How does a small protein hold a surface that is greasy in one place and charged right beside it? On enterobactin synthase component D from Xanthomonas, the site combines hydrophobic patches, clustered acidic side chains and an exposed strand edge. A binder must cover the patches without burying charges or backbone groups unpaired.

The target sequence: MQIATGNAREPIWPKTAVGSISHTHRLAMSAVAPADRWRGIGIDLEHLADPDAQAALRARVVNASELALLQTLHDAGDATLDALLTLVFSAKESLFKASFAVVGRYFDFSAEQVTGVNVAAGCLQLRLCESLCPSLPADHLCPVGFGWVDPQTVVTYRVW

The starting 69-residue minibinder: MLLDLLNKVWDGERLRPLPKNDPLYKWKEKKYKKKIKKLKLIGYMIIPGSGPGSDIEVPIYEIDYEDDQ

Folding the sequences together gives this model.
């Protein structure tokens, strides 16, 4: 299967497929699925954020309610705060990537609210804070799965 | 095919565009000039589907770069 690139160097999948590509410095992943079964797929691969990156994530990606949720999970021993911040960023990226072909426009991290994280089950619950398109209305619930490729690398995924 | 795509979009692809003054820009900006030599398959992630035979297998590759040093 050949994968073309667009003007912004994004992958252009065959019309029979939906797909998503992600990479870190060390790892790469490419997801492909039938377009007659799936409206979109997003994957996102992230190395855990260092302290400077964590500051950027707090400033740009999460709000106070989300930070309080993550702090509660951290205090309960579910995961480290760097892992939780990285996970939320990655989940929001996977949702964006999975939905972009249908939504067709940019939307910011504030359009996505993490309302729950089940670390043991490997799942986040996201809720849309605005209508993105008719099939993705405000308050729509968007679960995002996740796993660890190694102790320092999370992968998130969204299919719909 | 994936190797060629990654070499074309390496360091310049960003799914959600970020302006240069965004706090995330520096963290996500990668300025690797190394060319990818090969991808080594090291495993799979399974995305569960909604029925039998609908799972999506996603290969995981380790990136091997051309030696420049």
């Amino acid at each position: 299967m050949q994968i073309a690139t667009g003007n912004a160097r994004e992958p252009i999948w065959p019309k029979t497929a939906v797909g998503s590509i992600s990479h870190t410095h060390r790892l790469a992943m490419s997801a492909v699925a039938p377009a007659d079964r799936w409206r979109g797929i997003g994957i996102d691969l992230e190395h855990l954020a260092d302290p400077d990156a964590q500051a950027a994530l707090r400033a740009r990606v999460v709000n106070a309610s989300e930070l309080a949720l993550l702090q509660t999970l951290h205090d309960a021993g579910d995961a480290t705060l760097d892992a939780l911040l990285t996970l939320v960023f990655s989940a929001k990226e996977s949702l964006f990537k999975a939905s972009f072909a249908v939504v067709g426009r940019y939307f910011d991290f504030s359009a996505e609210q993490v309302t729950g994280v089940n670390v043991a089950a490997g799942c986040l619950q996201l809720r849309l804070c605005e209508s993105l398109c008719p099939s993705l209305p405000a308050d729509h619930l968007c679960p995002v799965g996740f796993g660890w490729v190694d102790p320092q690398t999370v992968v998130t995924y969204r299919v719909w | 095919m994936l190797l060629d795509l990654l070499n074309k979009v390496w360091d310049g692809e960003r799914l959600r565009p970020l302006p240069k003054n965004d706090p995330l820009y520096k963290w996500k900006e990668k300025k690797y000039k190394k060319k990818i030599k090969k991808l080594k398959l090291i495993g799979y992630m399974i995305i569960p589907g909604s029925g039998p035979g609908s799972d999506i297998e996603v290969p995981i590759y380790e990136i091997d770069y051309e030696d420049d040093q």

Every structure and every change in binding here is predicted, not measured. Each step mutates the current lead, at first the starting design, and mutated residues always belong to the binder.

We begin with E13->Q, Y32->H and V58->T. Loop residue E13 grazes target R9, helical Y32 rests on target H25, and strand residue V58 covers target M29 and A31. Does the variant bind more tightly? No, it is predicted to bind about as tightly, so the lead stays. Q13 and H32 find no steady partner, while T58 touches target S30 and A31. The lost contacts seem to matter little.

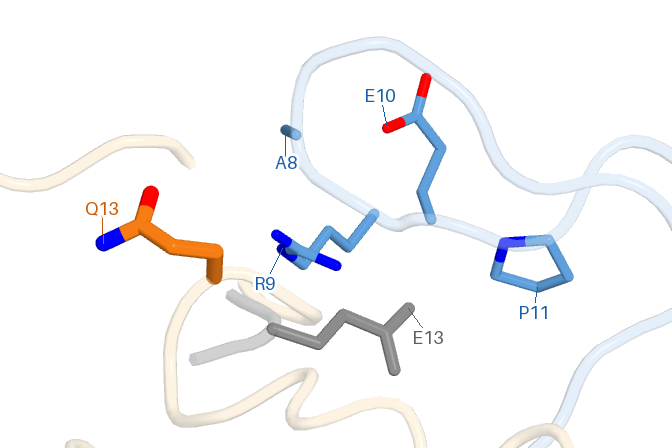
E13->Q near target R9, E10 and P11, with the old side chain gray, the new one orange and target residues blue. Dashes in these pictures mark polar contacts in a single prediction; a bond that most other predictions lack is treated as absent in the text.

Now take E13->S with M45->F, where M45 reaches from the first strand to target M29, V155 and Y157. Is this a stronger or a weaker candidate? Neither; it seems equivalent in the prediction and is set aside. S13 hydrogen-bonds to target E93, and F45 keeps methionine's partners and adds target G147. The patch apparently has room for a ring, but binder W10 loses target H23.

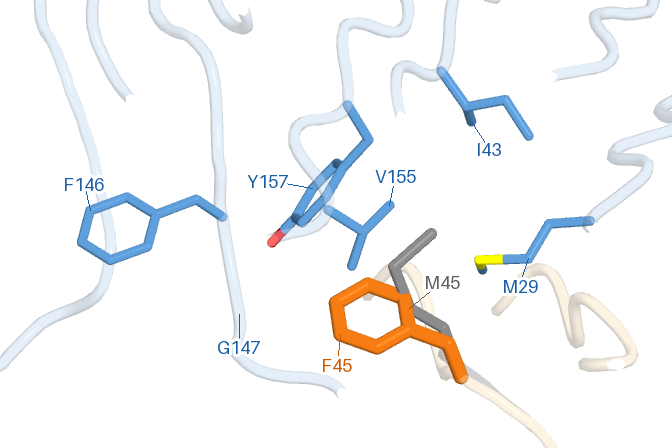
M45->F among target M29, G147, V155 and Y157.

P23, in the second helix, touches target A56. In the second strand, P59 brushes the target's strand edge, while I63 pairs backbones with target R26 and lies against R26, L27 and A28. Good or bad for binding: P23->F, P59->S and I63->S? Bad, by prediction, and the lead stands. F23 adds target D52 and A53, and S59 gains a backbone bond to target S30. S63 keeps its pairing but trades packing for hydrogen bonds to the target backbone. Losing that hydrophobic cover may be the cost, though the mutations cannot be separated.

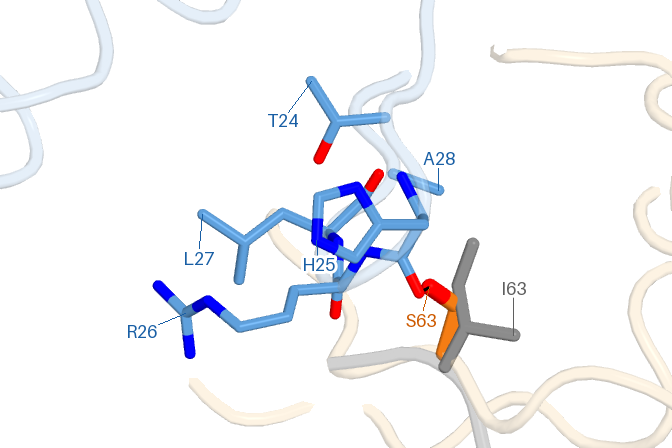
I63->S beside target H25, R26, L27 and A28.

Next come R16->E, L24->E and M45->I. Loop residue R16 forms salt bridges with target E93 and E112 and lies against F96, Y106 and F109. Helical L24 nestles among target L57, V61, F89 and F109, and M45 sits on its hydrophobic patch. Do these mutations raise, lower or preserve binding? They roughly preserve it in the model, leaving the lead unchanged. The binder shifts, neither glutamate holds a contact, and I45 keeps methionine's partners. The contacts do not explain why such losses cost so little.

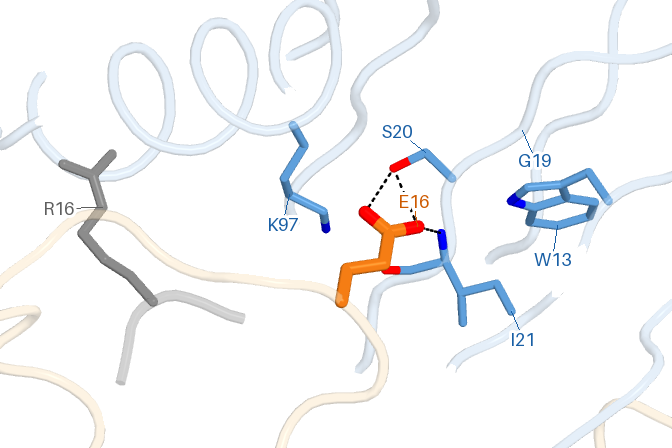
R16->E near target W13, I21 and K97, with the old binder laid onto the new pose.

Consider three leucines: L2 in the first helix on target I21 and S30, L15 in the loop on target F96 and K97, and L24 again. Would L2->G, L15->E and L24->R help or hurt? Neither, really, says the prediction, and we keep the lead. All three positions lose steady contact, and binder D22 loses its salt bridge to target R60. Perhaps the rest of this broad interface suffices.

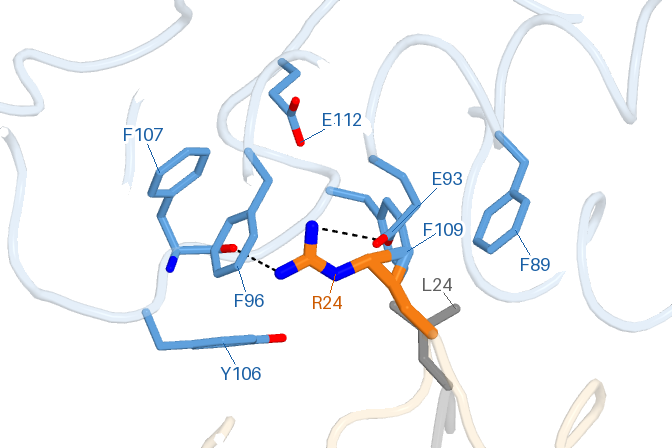
L24->R near target F89, E93 and F109, with the old binder laid onto the new pose.

In the first strand, I42 scarcely reaches target L27, while I47 meets target Y157 and V159. Are I42->R and I47->V worth making? Not for binding; no real change is expected, so they are dropped. R42 has no lasting partner, and V47 keeps both contacts, suggesting that a smaller branched side chain is enough there.

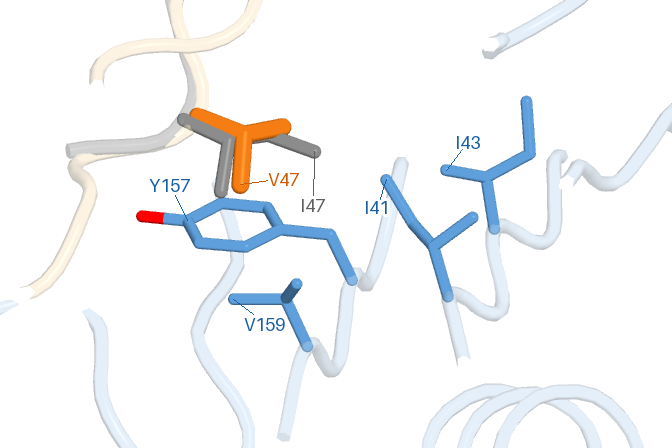
I47->V beside target I41, Y157 and V159.

K8, in the first helix, lightly touches target T5, and I63 covers target R26 through A28. With K8->H and I63->A, does the binder hold more tightly? No, less tightly in the prediction, so the lead remains. H8 meets target N7, and A63 retains only its backbone pairing. The pose shifts, and binder L2 and L5 lose contacts. Both steps that shrink I63 have fared worse, which suggests its bulk matters, although neither tests it alone.

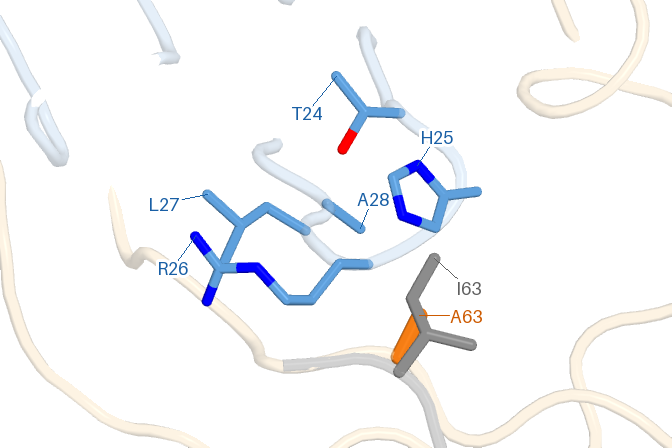
I63->A beside target R26, L27 and A28.

Try V9->T, L15->A and I47->L. Loop residue V9 leans on target T5, L15 on target F96 and K97, and I47 on target Y157 and V159. Stronger candidate, or weaker? The prediction rates it about equal, and nothing carries forward. T9 only skims target T5, A15 touches target E93 and K97, and L47 keeps just target Y157. These positions appear forgiving about exact fit.

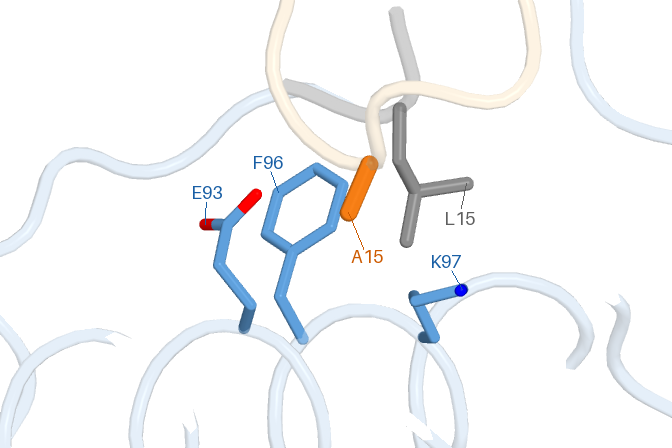
L15->A near target E93, F96 and K97.

What about L24->Y, in that hydrophobic hollow, with S54->T, in a loop that grazes target R37 and W38: good or bad? Neither, as modelled, and the lead holds. Y24 keeps only target F89 and F109, while T54 settles against target R37. Since glutamate and arginine were also tolerated at 24, the snug leucine looks dispensable.

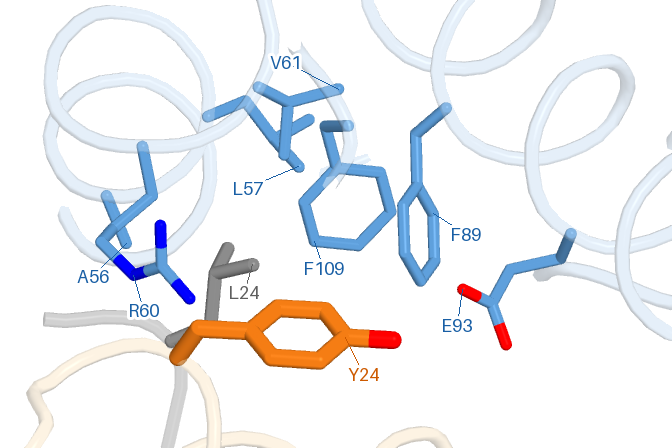
L24->Y among target L57, V61, F89 and F109.

Return to K8, barely on target T5, and P23, on target A56. Do K8->Q and P23->I raise, lower or preserve binding? They are predicted to preserve it, and are not kept. Q8 has no steady contact, and I23 adds target D52. A hydrocarbon beside a carboxylate probably offers little.

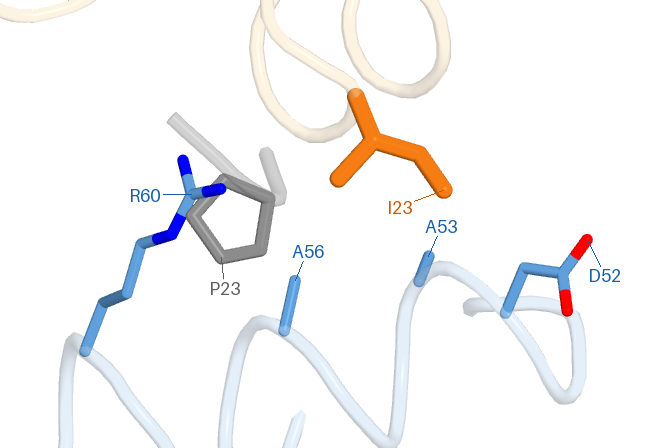
P23->I near target D52, A56 and R60, with the old binder laid onto the new pose.

Helical W27 spans target A49, A53, L57 and F89. In the second strand, I56 contacts target A33, W38 and I41, and E62 forms a salt bridge with target R26. Would W27->F, I56->M and E62->R help or hurt? Neither, in the computed result, so the lead is unchanged. F27 loses only target L57, M56 keeps all its partners, and R62 gives up the bridge. Hydrophobic cover largely survives, and a new bridge from binder E13 to target K97 may compensate.

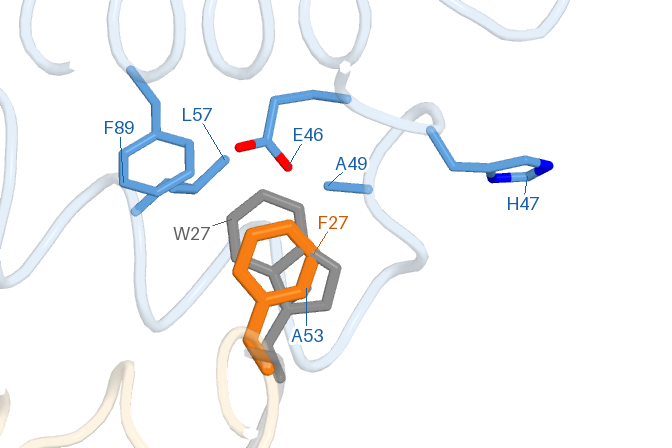
W27->F among target A49, A53, L57 and F89.

Suppose M45->F, on target M29, V155 and Y157, comes with P59->E, which replaces a proline skimming target A28 through S30. Worth it? Not for binding, which is expected to stay level, and we leave the lead alone. F45 touches only target V155 and Y157. E59 bonds to the backbone of target S30, as serine did, presumably because removing proline frees an amide hydrogen. That bond brings no evident net gain.

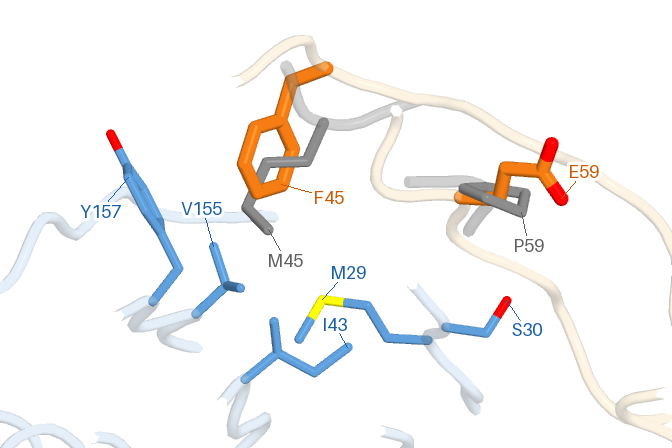
M45->F and P59->E near target M29, S30, V155 and Y157.

Now pair M45->F, on the same patch, with P17->E, where the loop's proline rests on target Y106. Does this variant bind more tightly? Yes, it is predicted to, and it becomes the current lead. E17 still touches target Y106, and F45 adds target G147 to methionine's partners. The pose shifts: binder D11 engages target S22 and H23, while binder R14 takes over contacts with target K92 and F96 from R16. Removing proline may let the loop resettle. M45->F gave no gain in its earlier pairings, but P17->E is untested alone, so the credit goes to the pair.

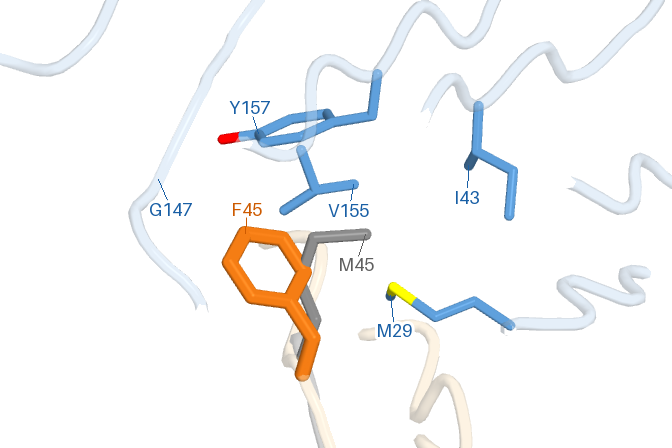
M45->F among target M29, G147, V155 and Y157.

In this lead, D11 lies against target I21 and S22 and hydrogen-bonds with target H23 and K97, while W27 covers target A49, A53 and F89. Do D11->G and W27->Y make a stronger or a weaker candidate? Weaker, the prediction suggests, and both are discarded. G11 barely reaches target H23, Y27 has no steady contact, and binder R14 loses target K92 and F96. Glycine may loosen the loop, and tyrosine's hydroxyl may suit the greasy patch poorly; either could be responsible.

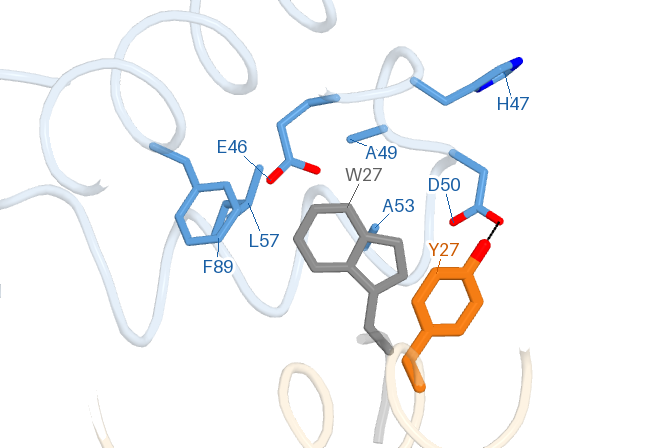
W27->Y near target A49, A53, L57 and F89.

In the same loop, W10 now just brushes target R9, L15 lies on target F89 and F109, and R16 has no steady partner. Good or bad for binding: W10->K, L15->A and R16->P? Good, according to the model, and all three enter the current lead. K10 and P16 both make backbone hydrogen bonds to target R9, A15 makes no lasting contact, and binder D11 gains another bond to target H23. Proline may steady a loop shape that favors these bonds, though no single mutation can be credited.

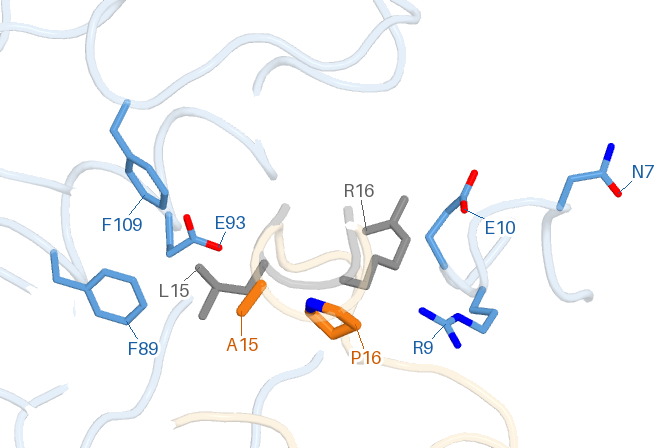
R16->P and L15->A, with target R9, E10, F89 and F109.

In the first strand, L39 and I42 only graze target A28 and L27, respectively. Do L39->I and I42->E raise, lower or preserve binding? They lower it in the prediction, and the lead stays. Neither new residue holds the target, and binder P16 loses its bond to target R9. The slight contacts lost at 39 and 42 hardly explain this; the effect may pass through the binder's own fold.

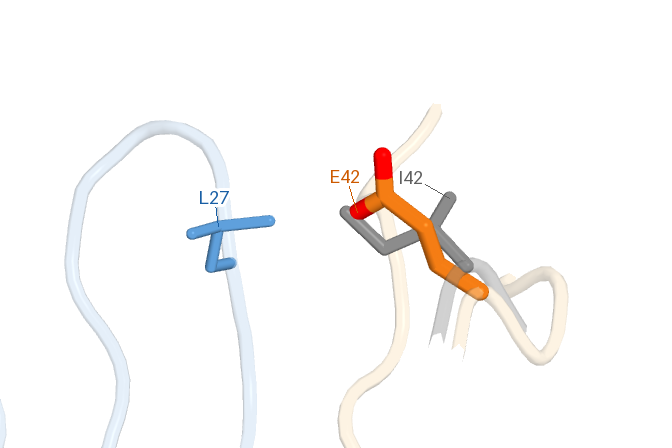
I42->E beside target L27.

The best design overall therefore carries W10->K, L15->A, R16->P, P17->E and M45->F. It is predicted to bind far better than the start, with a confidently modelled interface.

Its sequence: MLLDLLNKVKDGERAPELPKNDPLYKWKEKKYKKKIKKLKLIGYFIIPGSGPGSDIEVPIYEIDYEDDQ

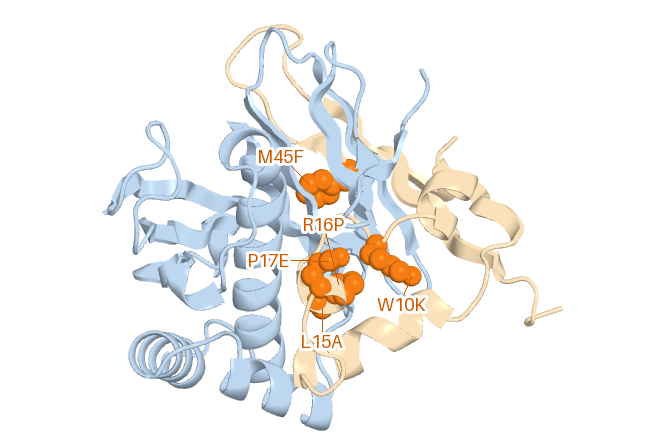
The final complex, with the target pale blue, the binder pale orange and side chains that differ from the start as orange spheres.

So what does this target want? The predictions favor a strand paired through binder Y61 and I63 with target A28 and R26, with a bulky hydrophobic side chain at 63. They favor hydrophobic cover from binder L2 and L5 on target I21, F45 on target M29, V155 and Y157, and tryptophan, or perhaps phenylalanine, at 27 against target F89.

In the loop, the favored design places D11 against target H23 and R14 between target aromatic rings and the acids E93 and E112. Target R9 receives backbone bonds from binder K10 and P16 and a salt bridge from E17.

The predictions argue against shrinking I63, and against combining glycine at 11 with tyrosine at 27 or isoleucine at 39 with glutamate at 42. Binder positions 24 and 47 look tolerant, and an extra contact by itself is no promise of better predicted binding.